Engineer: The target is a BLUF domain-containing protein from Acinetobacter, and the binder is a 94-residue minibinder.
Target sequence: MMKSVRLLYVSKIKNIDSNLKTNLIEILDEAVDFNYRNDVTGVLYYGHGYFVQCLEGQKDTIDDLFYTKIVKDDRHVNCEILYYAACEDNLFSQWSMKFSPVNQNITDFFMKYHLEEFNPYLLTAETTENFISVLAGEPELDVNSYVA
Starting design: SEAAYRRIKRQVRVLRAMDDDVFAFAMDDIEDFLADPANQAEARAAGRKSRADVAAFVDGFFAELKAKYGLTDDQVDVFQEIYDIDGFIDYMAQ

The predicted pose of the binder on its target:
């Protein structure tokens, strides 16, 4: 398959206090190995007990990664796709993990759209593409320029 | 890229060597520091003067964090990378 896709999902971390470090470190190590080997780029944000991840890569690779590994991973629950579309240009040059509660651009995004807390399940079709741009460190899309 | 891969593998190695309780407590302290409105206000005031003043304010916190938990320089560096402290400093200095 020659088509690349971009996928954004959100999930909730299982609350296991004694395992937090081990879970985060193992997720980071496993994900970076797979993503490097398979040319998957993107970002995984952890914050307030949520994961938010944007992934870019070949369709078959992304579909397999999500449905056979990510969805079945028992370190999180309530995994939901918020965005899935073909893409021609990557927004992410590499894959990384970031701890979201301290990223001021993400905090500003939630405040701008009157989302009083970091809760990625509150993202909508209207806000998701702008949120992905914020995750990538790109300028936000001007909604008035595209909607007017 | 291979450089980004190697950087993350280093992060994994450094964090694995850290005691689990120290990891959790240091994370809480970093998150509390960055989210505190008084610290954000002080960082913004420093940023109106220079980026270096914001960096000095943040460096003070990480020096105290290092001493509090007996962290190595590598452990402090990894925390600063995963919390994107350079991004915080840039944001407050703009």
């Amino acid at each position: 398959m020659m088509k690349s896709v971009r996928l954004l999902y959100v999930s909730k971390i299982k609350n296991i206090d004694s395992n937090l470090k081990t879970n985060l470190i193992e997720i980071l190590d496993e994900a970076v190995d797979f993503n490097y080997r398979n040319d998957v780029t993107g970002v995984l944000y952890y914050g307030h007990g949520y994961f938010v991840q944007c992934l870019e890569g070949q369709k078959d690779t992304i579909d397999d990664l999500f449905y056979t590994k990510i969805v079945k991973d028992d370190r999180h629950v309530n995994c939901e796709i918020l965005y899935y579309a073909a893409c021609e240009d990557n927004l992410f040059s590499q894959w990384s993990m970031k701890f979201s509660p301290v990223n001021q651009n993400i905090t500003d995004f939630f405040m701008k759209y009157h989302l009083e807390e970091f809760n990625p399940y509150l993202l909508t079709a209207e806000t998701t593409e702008n949120f992905i741009s914020v995750l990538a460190g790109e300028p936000e899309l001007d909604v008035n320029s595209y909607v007017a | 890229s291979e450089a980004a891969y190697r950087r993350i593998k280093r992060q994994v190695r450094v964090l694995r060597a850290m005691d689990d309780d120290v990891f959790a407590f240091a994370m809480d302290d970093i998150e509390d520091f960055l989210a505190d409105p008084a610290n954000q206000a002080e960082a913004r005031a420093a940023g109106r003067k220079s980026r270096a003043d914001v960096a000095a304010f943040v460096d003070g916190f990480f020096a105290e964090l290092k001493a509090k938990y007996g962290l190595t320089d590598d452990q402090v560096d990894v925390f600063q990378e995963i919390y994107d402290i350079d991004g915080f400093i840039d944001y407050m200095a703009q």
Every structure here is modelled, and every change in binding comes from a computational model that scores predicted interfaces; nothing has been measured.
The first design carries two substitutions, Q11→E in helix 1 and Y91→T in helix 6. How does it compare with the starting design?

Analyst: Predicted affinity is essentially unchanged, so the starting design stays the incumbent. Y91 lies against the target's Q104 and D108 and hydrogen-bonds to D108; T91 only grazes Q104. Q11 had a marginal contact with the target's L28, and E11 has no steady one. Elsewhere, the binder's E81 gains a salt bridge with the target's K98. That new charge pair may offset what the smaller threonine gives up, though the two substitutions can't be separated.

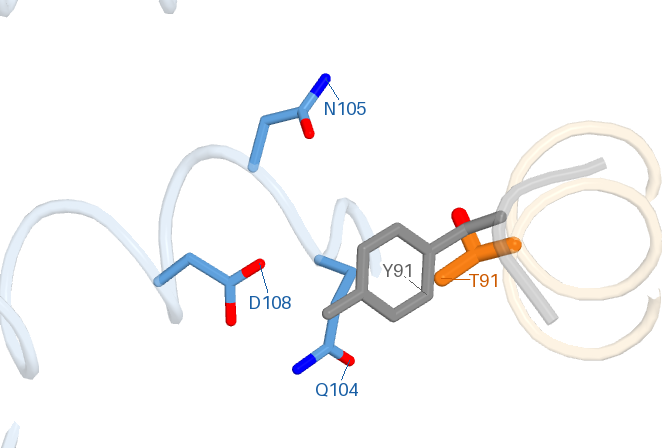
Close-up of Y91→T with the target's Q104, N105 and D108; the old side chain is gray, the new one orange and the target's residues blue. Each close-up shows one of several predicted models, with close polar atoms joined by dashes; some don't hold up in repeat predictions, and the text doesn't count them.

Engineer: The next design has D19→E, in the loop between helices 1 and 2, and G87→L in helix 6. What happens?

Analyst: This pair is predicted to stabilize the complex, and it becomes the new incumbent, carrying E19 and L87. The direct contacts are slim. E19 grazes the target's K21 just as D19 did. G87 had no steady contact, while L87 lightly meets the target's N103 and N105. The binder's D84 also comes to rest against the target's K98. Leucine offers more surface than glycine, which may help, but contacts this light don't fully explain the gain, and neither substitution is tested alone.

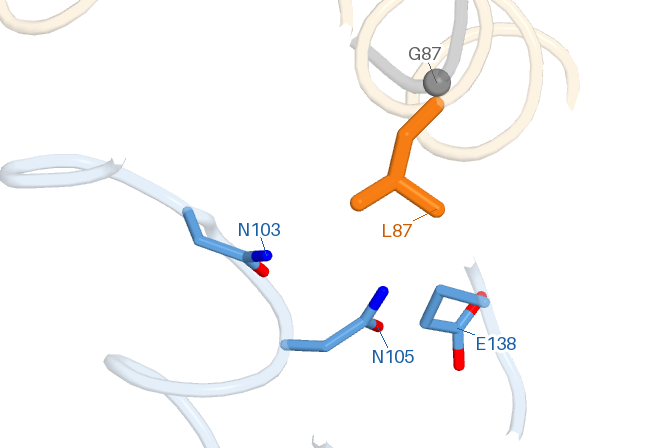
Close-up of G87→L with the target's N103, N105 and E138.

Engineer: Now a single substitution in helix 1, K9→R. Both side chains are positively charged. Does the swap matter?

Analyst: Computed binding goes down, and the incumbent keeps K9. The contact pattern gives no reason. K9 forms salt bridges with two acids on the target, D29 and D33, and R9 forms the same two. The charge is preserved, so the loss must come from something the contacts don't show.

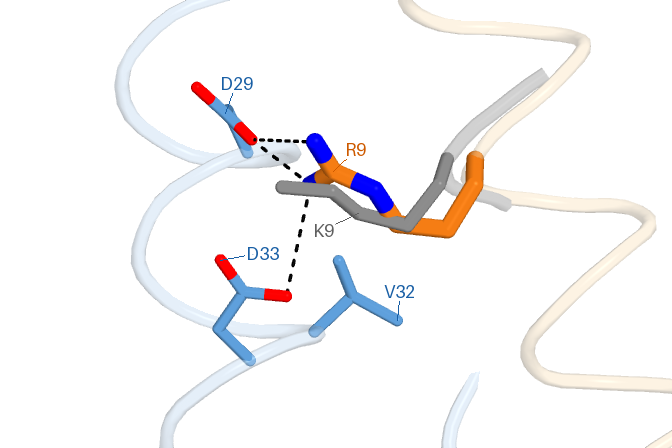
Close-up of K9→R with the target's D29, V32 and D33.

Engineer: Also in helix 1, and also alone: Y5→M. What does the model say?

Analyst: The substitution is predicted to destabilize the complex, so Y5 stays in the incumbent. Y5 lies against the target's V32, D33 and Y36 and hydrogen-bonds to D33. M5 still reaches V32 and Y36 but loses D33 altogether. The binder's K9 picks up a contact with V32, which doesn't make up the difference. One plausible reason is that methionine, though hydrophobic, lacks the aromatic ring that tyrosine sets against V32 and Y36.

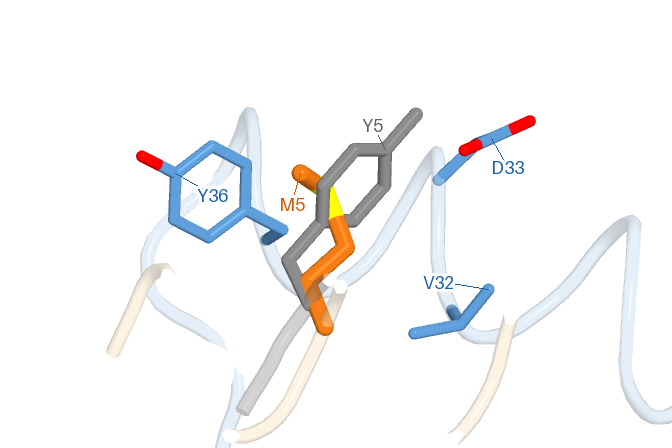
Close-up of Y5→M with the target's V32, D33 and Y36.

Engineer: Next, two tyrosines lose their hydroxyl groups: Y83→F in helix 5 and Y91→F in helix 6. How does that design fare?

Analyst: Predicted affinity is lower, and the incumbent is unchanged. F83 keeps Y83's contact with the target's F99 and adds one with P101. F91 keeps Q104 but loses both the contact and the hydrogen bond with D108. The backbone hydrogen bond from the binder's E81 to the target's K98 disappears as well. The lost hydrogen bonds may contribute, but the design with T91 also gave up D108 without a net drop, so D108 alone can't be the whole story. The pair doesn't show which substitution is responsible.

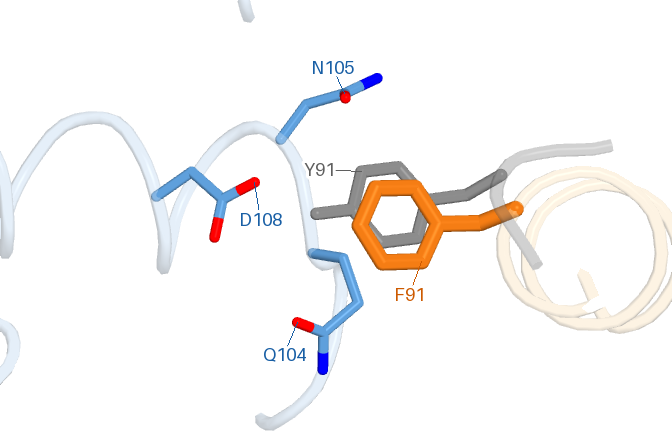
Close-up of Y91→F with the target's Q104, N105 and D108.

Engineer: This design makes three substitutions: I8→L in helix 1, F23→L in helix 2 and Q40→N in helix 3. What is the result?

Analyst: There is no meaningful predicted change, and the incumbent stands. L8 keeps the target's V32 and W95 but leaves L28. F23 sits firmly against K21, whereas L23 only brushes K21 and I25. N40 grazes Q104 much as Q40 did. The surroundings rearrange too. The backbones of L15 and M18 lose their hydrogen bonds to K21, and R16 leaves I25, while K9 reaches V32, and A24 and M27 both reach K21. The new contacts may balance the lost ones, which would fit a flat result.

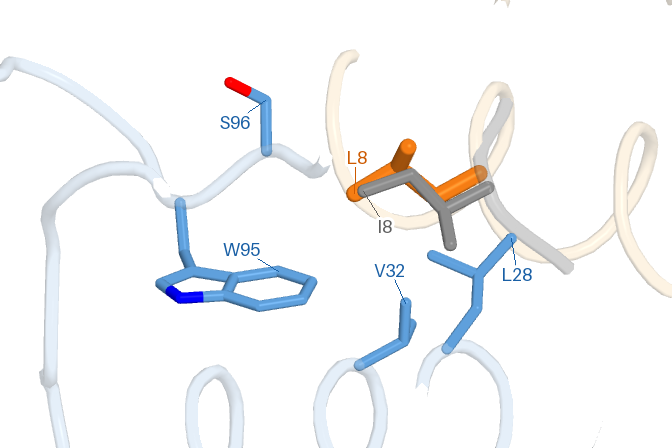
Close-up of I8→L with the target's L28, V32, W95 and S96.

Engineer: Here are three larger side chains: L15→W in helix 1, D20→W in helix 2 and L87→Y in helix 6. Does the added bulk pay?

Analyst: No, the model predicts a large loss, and the incumbent keeps L15, D20 and L87. W15 does gain surface, touching the target's I25, L28 and F99, but the residue's backbone hydrogen bond to K21 is gone. D20 made a salt bridge with K21; W20 rests against S18 instead. Y87 gains a hydrogen bond to N105, and the binder's L34 loses its contact with V102. A likely contributor is charge, since a neutral tryptophan can't pair with the lysine. The three changes come together, though, so the blame can't be divided.

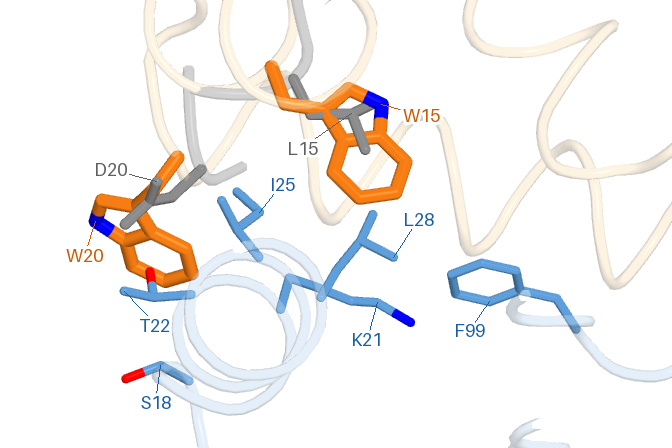
Close-up of L15→W and D20→W with the target's S18, K21, T22, I25, L28 and F99.

Engineer: Another triple: K9→Q in helix 1, L34→F in helix 2 and I82→E in helix 5. Where does it land?

Analyst: Computed binding goes down, and the incumbent stays as it was. Q9 has no steady contact with the target, so the salt bridges to D29 and D33 vanish. F34 lies against V102 as L34 did. E82 keeps the contact with F99 and the hydrogen bond between the two backbones. Glutamine has no charge to offer the two acids, which probably hurts. A charged glutamate beside the target's phenylalanine may hurt too, but this design can't rank the two effects.

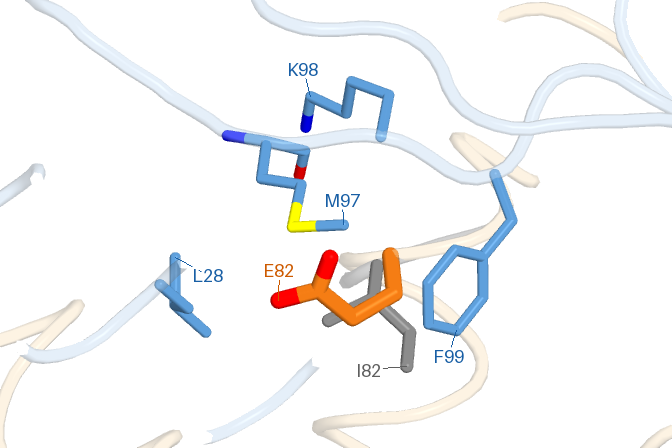
Close-up of I82→E with the target's L28, M97, K98 and F99.

Engineer: Position 9 again, this time with its charge reversed: K9→E, together with Y91→N in helix 6. What does that do?

Analyst: It is predicted to destabilize the complex by a large margin, so K9 and Y91 remain. E9 has no steady contact with the target, and both salt bridges are lost. N91 still touches Q104 but no longer reaches D108. Placing a negative charge near D29 and D33 should be repulsive, which is a reasonable inference for at least part of the loss. The share due to N91 is unknown.

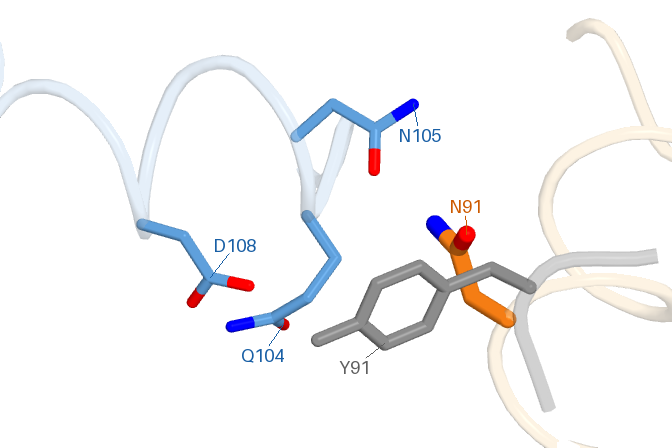
Close-up of Y91→N with the target's Q104, N105 and D108.

Engineer: Now a lone substitution in helix 5, I82→M, one hydrophobic side chain for another. Any difference?

Analyst: There is a predicted gain, and M82 joins the incumbent. I82 touches the target's F99 and shares a hydrogen bond with it, backbone to backbone. M82 keeps both and adds a contact with M97. Because nothing else was substituted, the gain belongs to this change. The likely reason is that the longer methionine covers more of the target's hydrophobic surface.

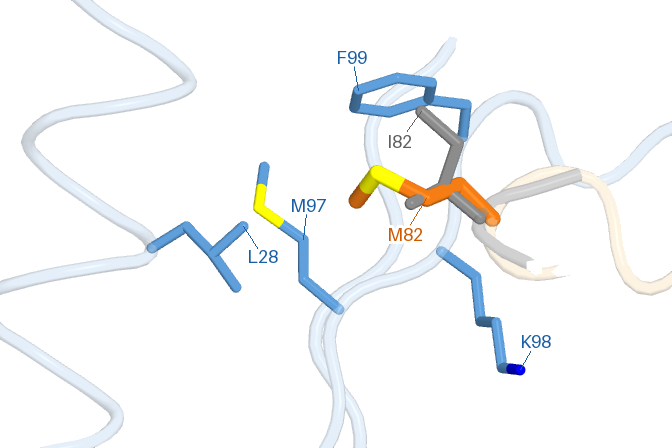
Close-up of I82→M with the target's L28, M97, K98 and F99.

Engineer: With M82 in place, the next design has M27→I in helix 2 and D84→E in the loop after helix 5. What comes of it?

Analyst: The prediction barely moves, and the incumbent is retained. I27 rests on the target's F99, as M27 did. E84 keeps D84's contact with K98 and adds more: it touches Y45 and hydrogen-bonds to Y45 and N103. The binder's F23 also reaches L20. Against that, the backbone hydrogen bond from E81 to K98 is lost. That loss may cancel some of what the longer acidic side chain picks up, but the contacts don't settle it.

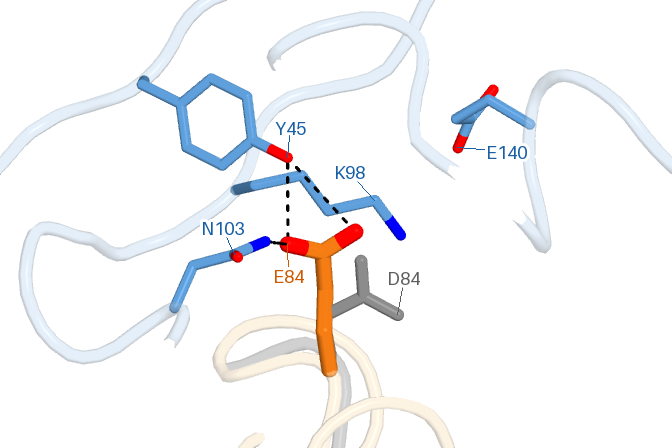
Close-up of D84→E with the target's Y45, K98, N103 and E140.

Engineer: Two changes with ring-bearing side chains: V12→F in helix 1 and F23→Y in helix 2. How do they do together?

Analyst: Predicted affinity falls a long way, and V12 and F23 stay. V12 touches the target's L28 and D29; F12 touches those plus I25 and V32. F23 sits against K21, L24 and F99, while Y23 moves to T22 and I25 and hydrogen-bonds to the backbone of T22. The whole binder shifts on the target. In the process I8 loses L28 and S96, and L15 loses its backbone hydrogen bond to K21. The extra bulk at position 12 may force that shift, but Y23 could be involved as well. More contacts at one residue clearly don't guarantee a better predicted interface.

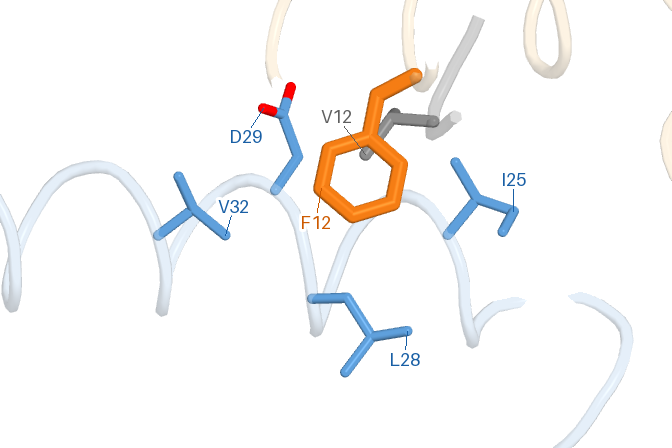
Close-up of V12→F with the target's I25, L28, D29 and V32.

Engineer: Back to position 5 with Y5→F, paired with Q94→R in the binder's C-terminal loop. What does the model predict?

Analyst: Binding is predicted to hold about level, so the incumbent doesn't change. F5 keeps the target's V32 and Y36 but loses the contact and the hydrogen bond with D33. The binder's residue 94 has no steady contact as either glutamine or arginine. The binder's D84 gains a salt bridge with K98, which could be masking a small cost. Set beside the drop with M5, this suggests that the aromatic ring matters more at position 5 than the hydroxyl group.

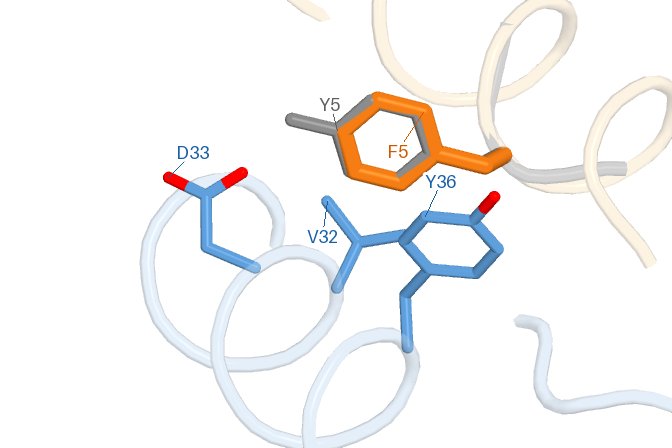
Close-up of Y5→F with the target's V32, D33 and Y36.

Engineer: Position 12 gets a charge next: V12→K, with Q94→T at the end of the binder. Does the lysine find a use?

Analyst: It finds a partner, yet predicted affinity decreases, and the incumbent holds. K12 forms a salt bridge with the target's D29 and touches I25, but it gives up V12's contact with L28. Meanwhile R16 loses its own salt bridge with D29, I8 loses S96 and L87 loses N103. There are gains as well: F23 meets L20, Q40 hydrogen-bonds to Q104, and R44 forms a salt bridge with D108. T94 touches nothing steadily, like Q94 before it. A plausible reading is that the new charge pair largely replaces R16's, at the expense of hydrophobic contact with L28.

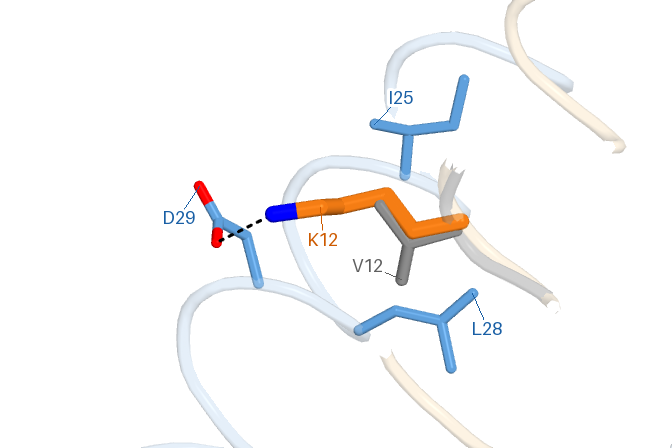
Close-up of V12→K with the target's I25, L28 and D29.

Engineer: Now I8→F in helix 1 and D20→N in helix 2. What is the outcome?

Analyst: The model gives a predicted loss, and the incumbent keeps I8 and D20. F8 holds on to the target's V32, W95 and S96 and adds the target's Q94, but leaves L28. N20 still touches K21 but can't form the salt bridge; it hydrogen-bonds to the backbone of S18 instead. K9 gains V32, M27 gains L24 and Y46, and M92 loses Q104. Removing the negative charge opposite K21 is a reasonable suspect, though F8 may share the blame.

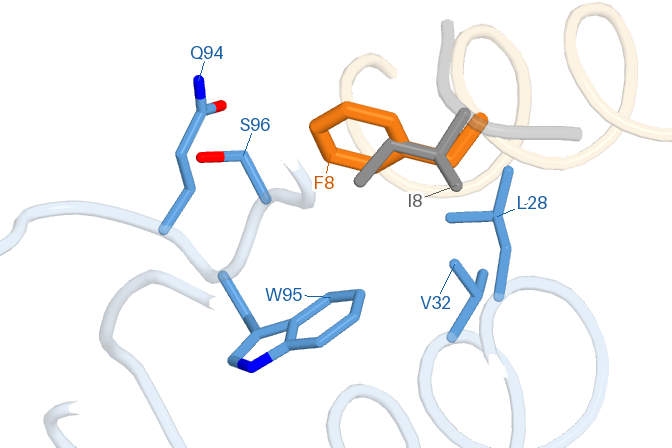
Close-up of I8→F with the target's L28, V32, Q94, W95 and S96.

Engineer: This design takes position 82 to an aromatic, M82→F, alongside Y91→Q in helix 6. Does it move the prediction?

Analyst: Hardly at all, and M82 and Y91 are kept. F82 preserves the contacts with the target's M97 and F99 and the hydrogen bond between backbones, and it adds L28. Q91 gives up D108 but hydrogen-bonds to N103 and to the backbone of Q104, which it also touches. Elsewhere, I8 loses S96, and R16 loses its backbone hydrogen bond to K21. Gains and losses sit side by side, which may be why the total is flat.

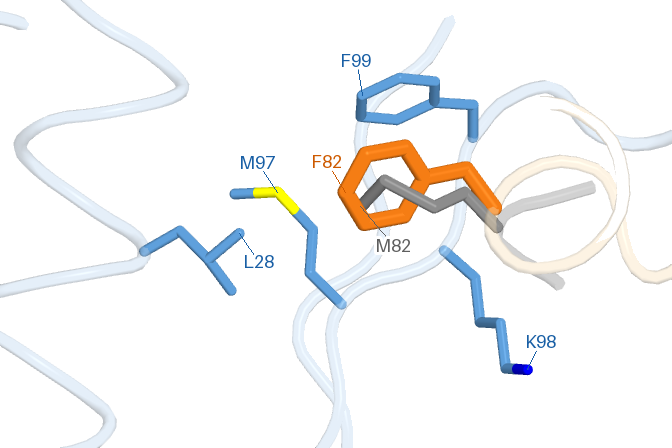
Close-up of M82→F with the target's L28, M97, K98 and F99.

Engineer: Three substitutions at once: I8→G in helix 1, E19→D in the loop after it and A55→R in helix 4. What happens?

Analyst: Predicted affinity is higher, and this design becomes the incumbent, with G8, D19 and R55. The direct contacts would suggest otherwise. I8 lies against the target's L28, V32, W95 and S96, whereas G8 only skims L28 and V32. D19 grazes K21 as E19 did, and residue 55 has no steady contact before or after. Nearby, K9 gains V32 and M27 gains Y46. Those two contacts may help, but they don't clearly account for the gain, and none of the three substitutions can claim it.

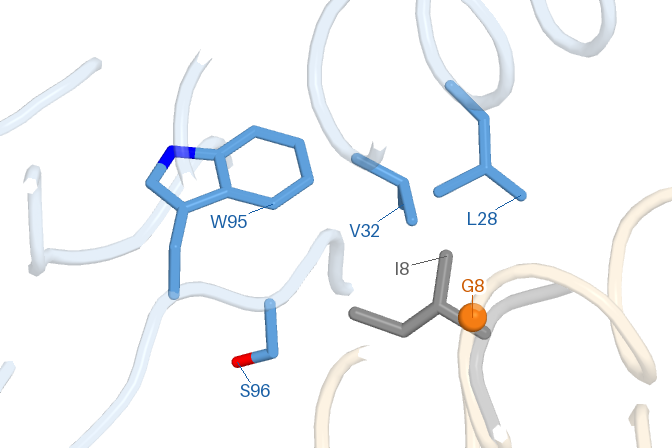
Close-up of I8→G with the target's L28, V32, W95 and S96.

Engineer: K9→R has been tried before. What does it do on this incumbent, again by itself?

Analyst: This time it makes no real predicted difference, and K9 stays. R9 keeps the salt bridges with the target's D29 and D33. Its side chain also hydrogen-bonds to the backbone of D29, while K9's contact with V32 is lost. The positive charge survives in both backgrounds, yet the same swap lowered the prediction earlier, so its effect depends on the surrounding design.

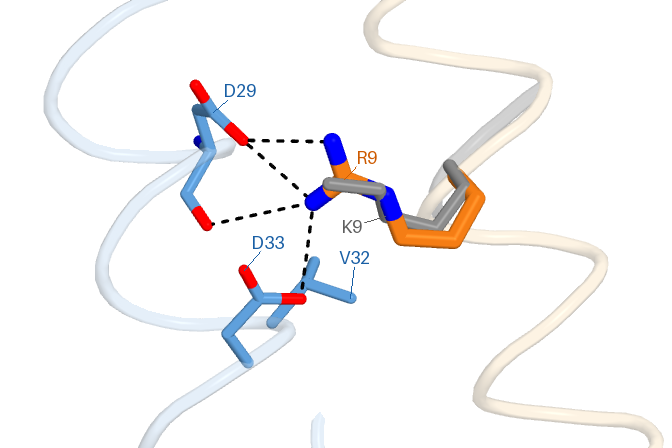
Close-up of K9→R with the target's D29, V32 and D33.

Engineer: Which design stands at the end, and how does it differ from the first?

Analyst: The best is the one with G8, D19 and R55, added to the earlier L87 and M82. Position 19 is back to its original aspartate, so four residues differ from the start: G8, R55, M82 and L87. Its predicted affinity is much higher than the starting design's.
Final design: SEAAYRRGKRQVRVLRAMDDDVFAFAMDDIEDFLADPANQAEARAAGRKSRADVRAFVDGFFAELKAKYGLTDDQVDVFQEMYDIDLFIDYMAQ

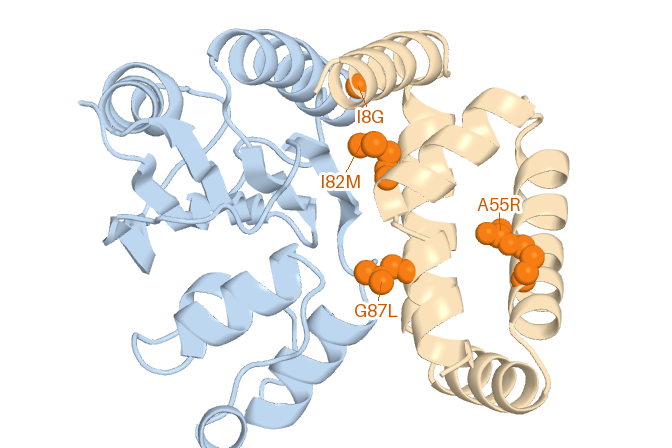
The whole final complex, with the target in pale blue, the binder in pale orange and the side chains that differ from the start as orange spheres.

Engineer: What does this target want from a binder?

Analyst: The predictions favor charges that match the target's. Position 9 should be positive, facing D29 and D33: glutamine and glutamate both came with losses, though never alone, and arginine was level or worse. Position 20 should stay acidic opposite K21, since tryptophan and asparagine each appeared in weaker designs, again in company.

Position 82 needs a hydrophobic side chain against M97 and F99. Methionine beat isoleucine on its own, phenylalanine brought no further gain, and glutamate came with a loss. Position 5 favors an aromatic ring beside V32 and Y36. Position 12 favors compact valine near L28 and D29, as phenylalanine and lysine both sat in weaker designs.

Other positions are less clear. Position 8 doesn't seem to need bulk, since glycine was part of a gain. Leucine at 87 was too, but its own share is unknown. At 91, tyrosine remains the safe choice: threonine and glutamine were level, phenylalanine and asparagine came with losses, and every one was tested alongside another change.

What to avoid is a negative charge near D29 and D33, a lost charge opposite K21, and bulk added only to collect contacts.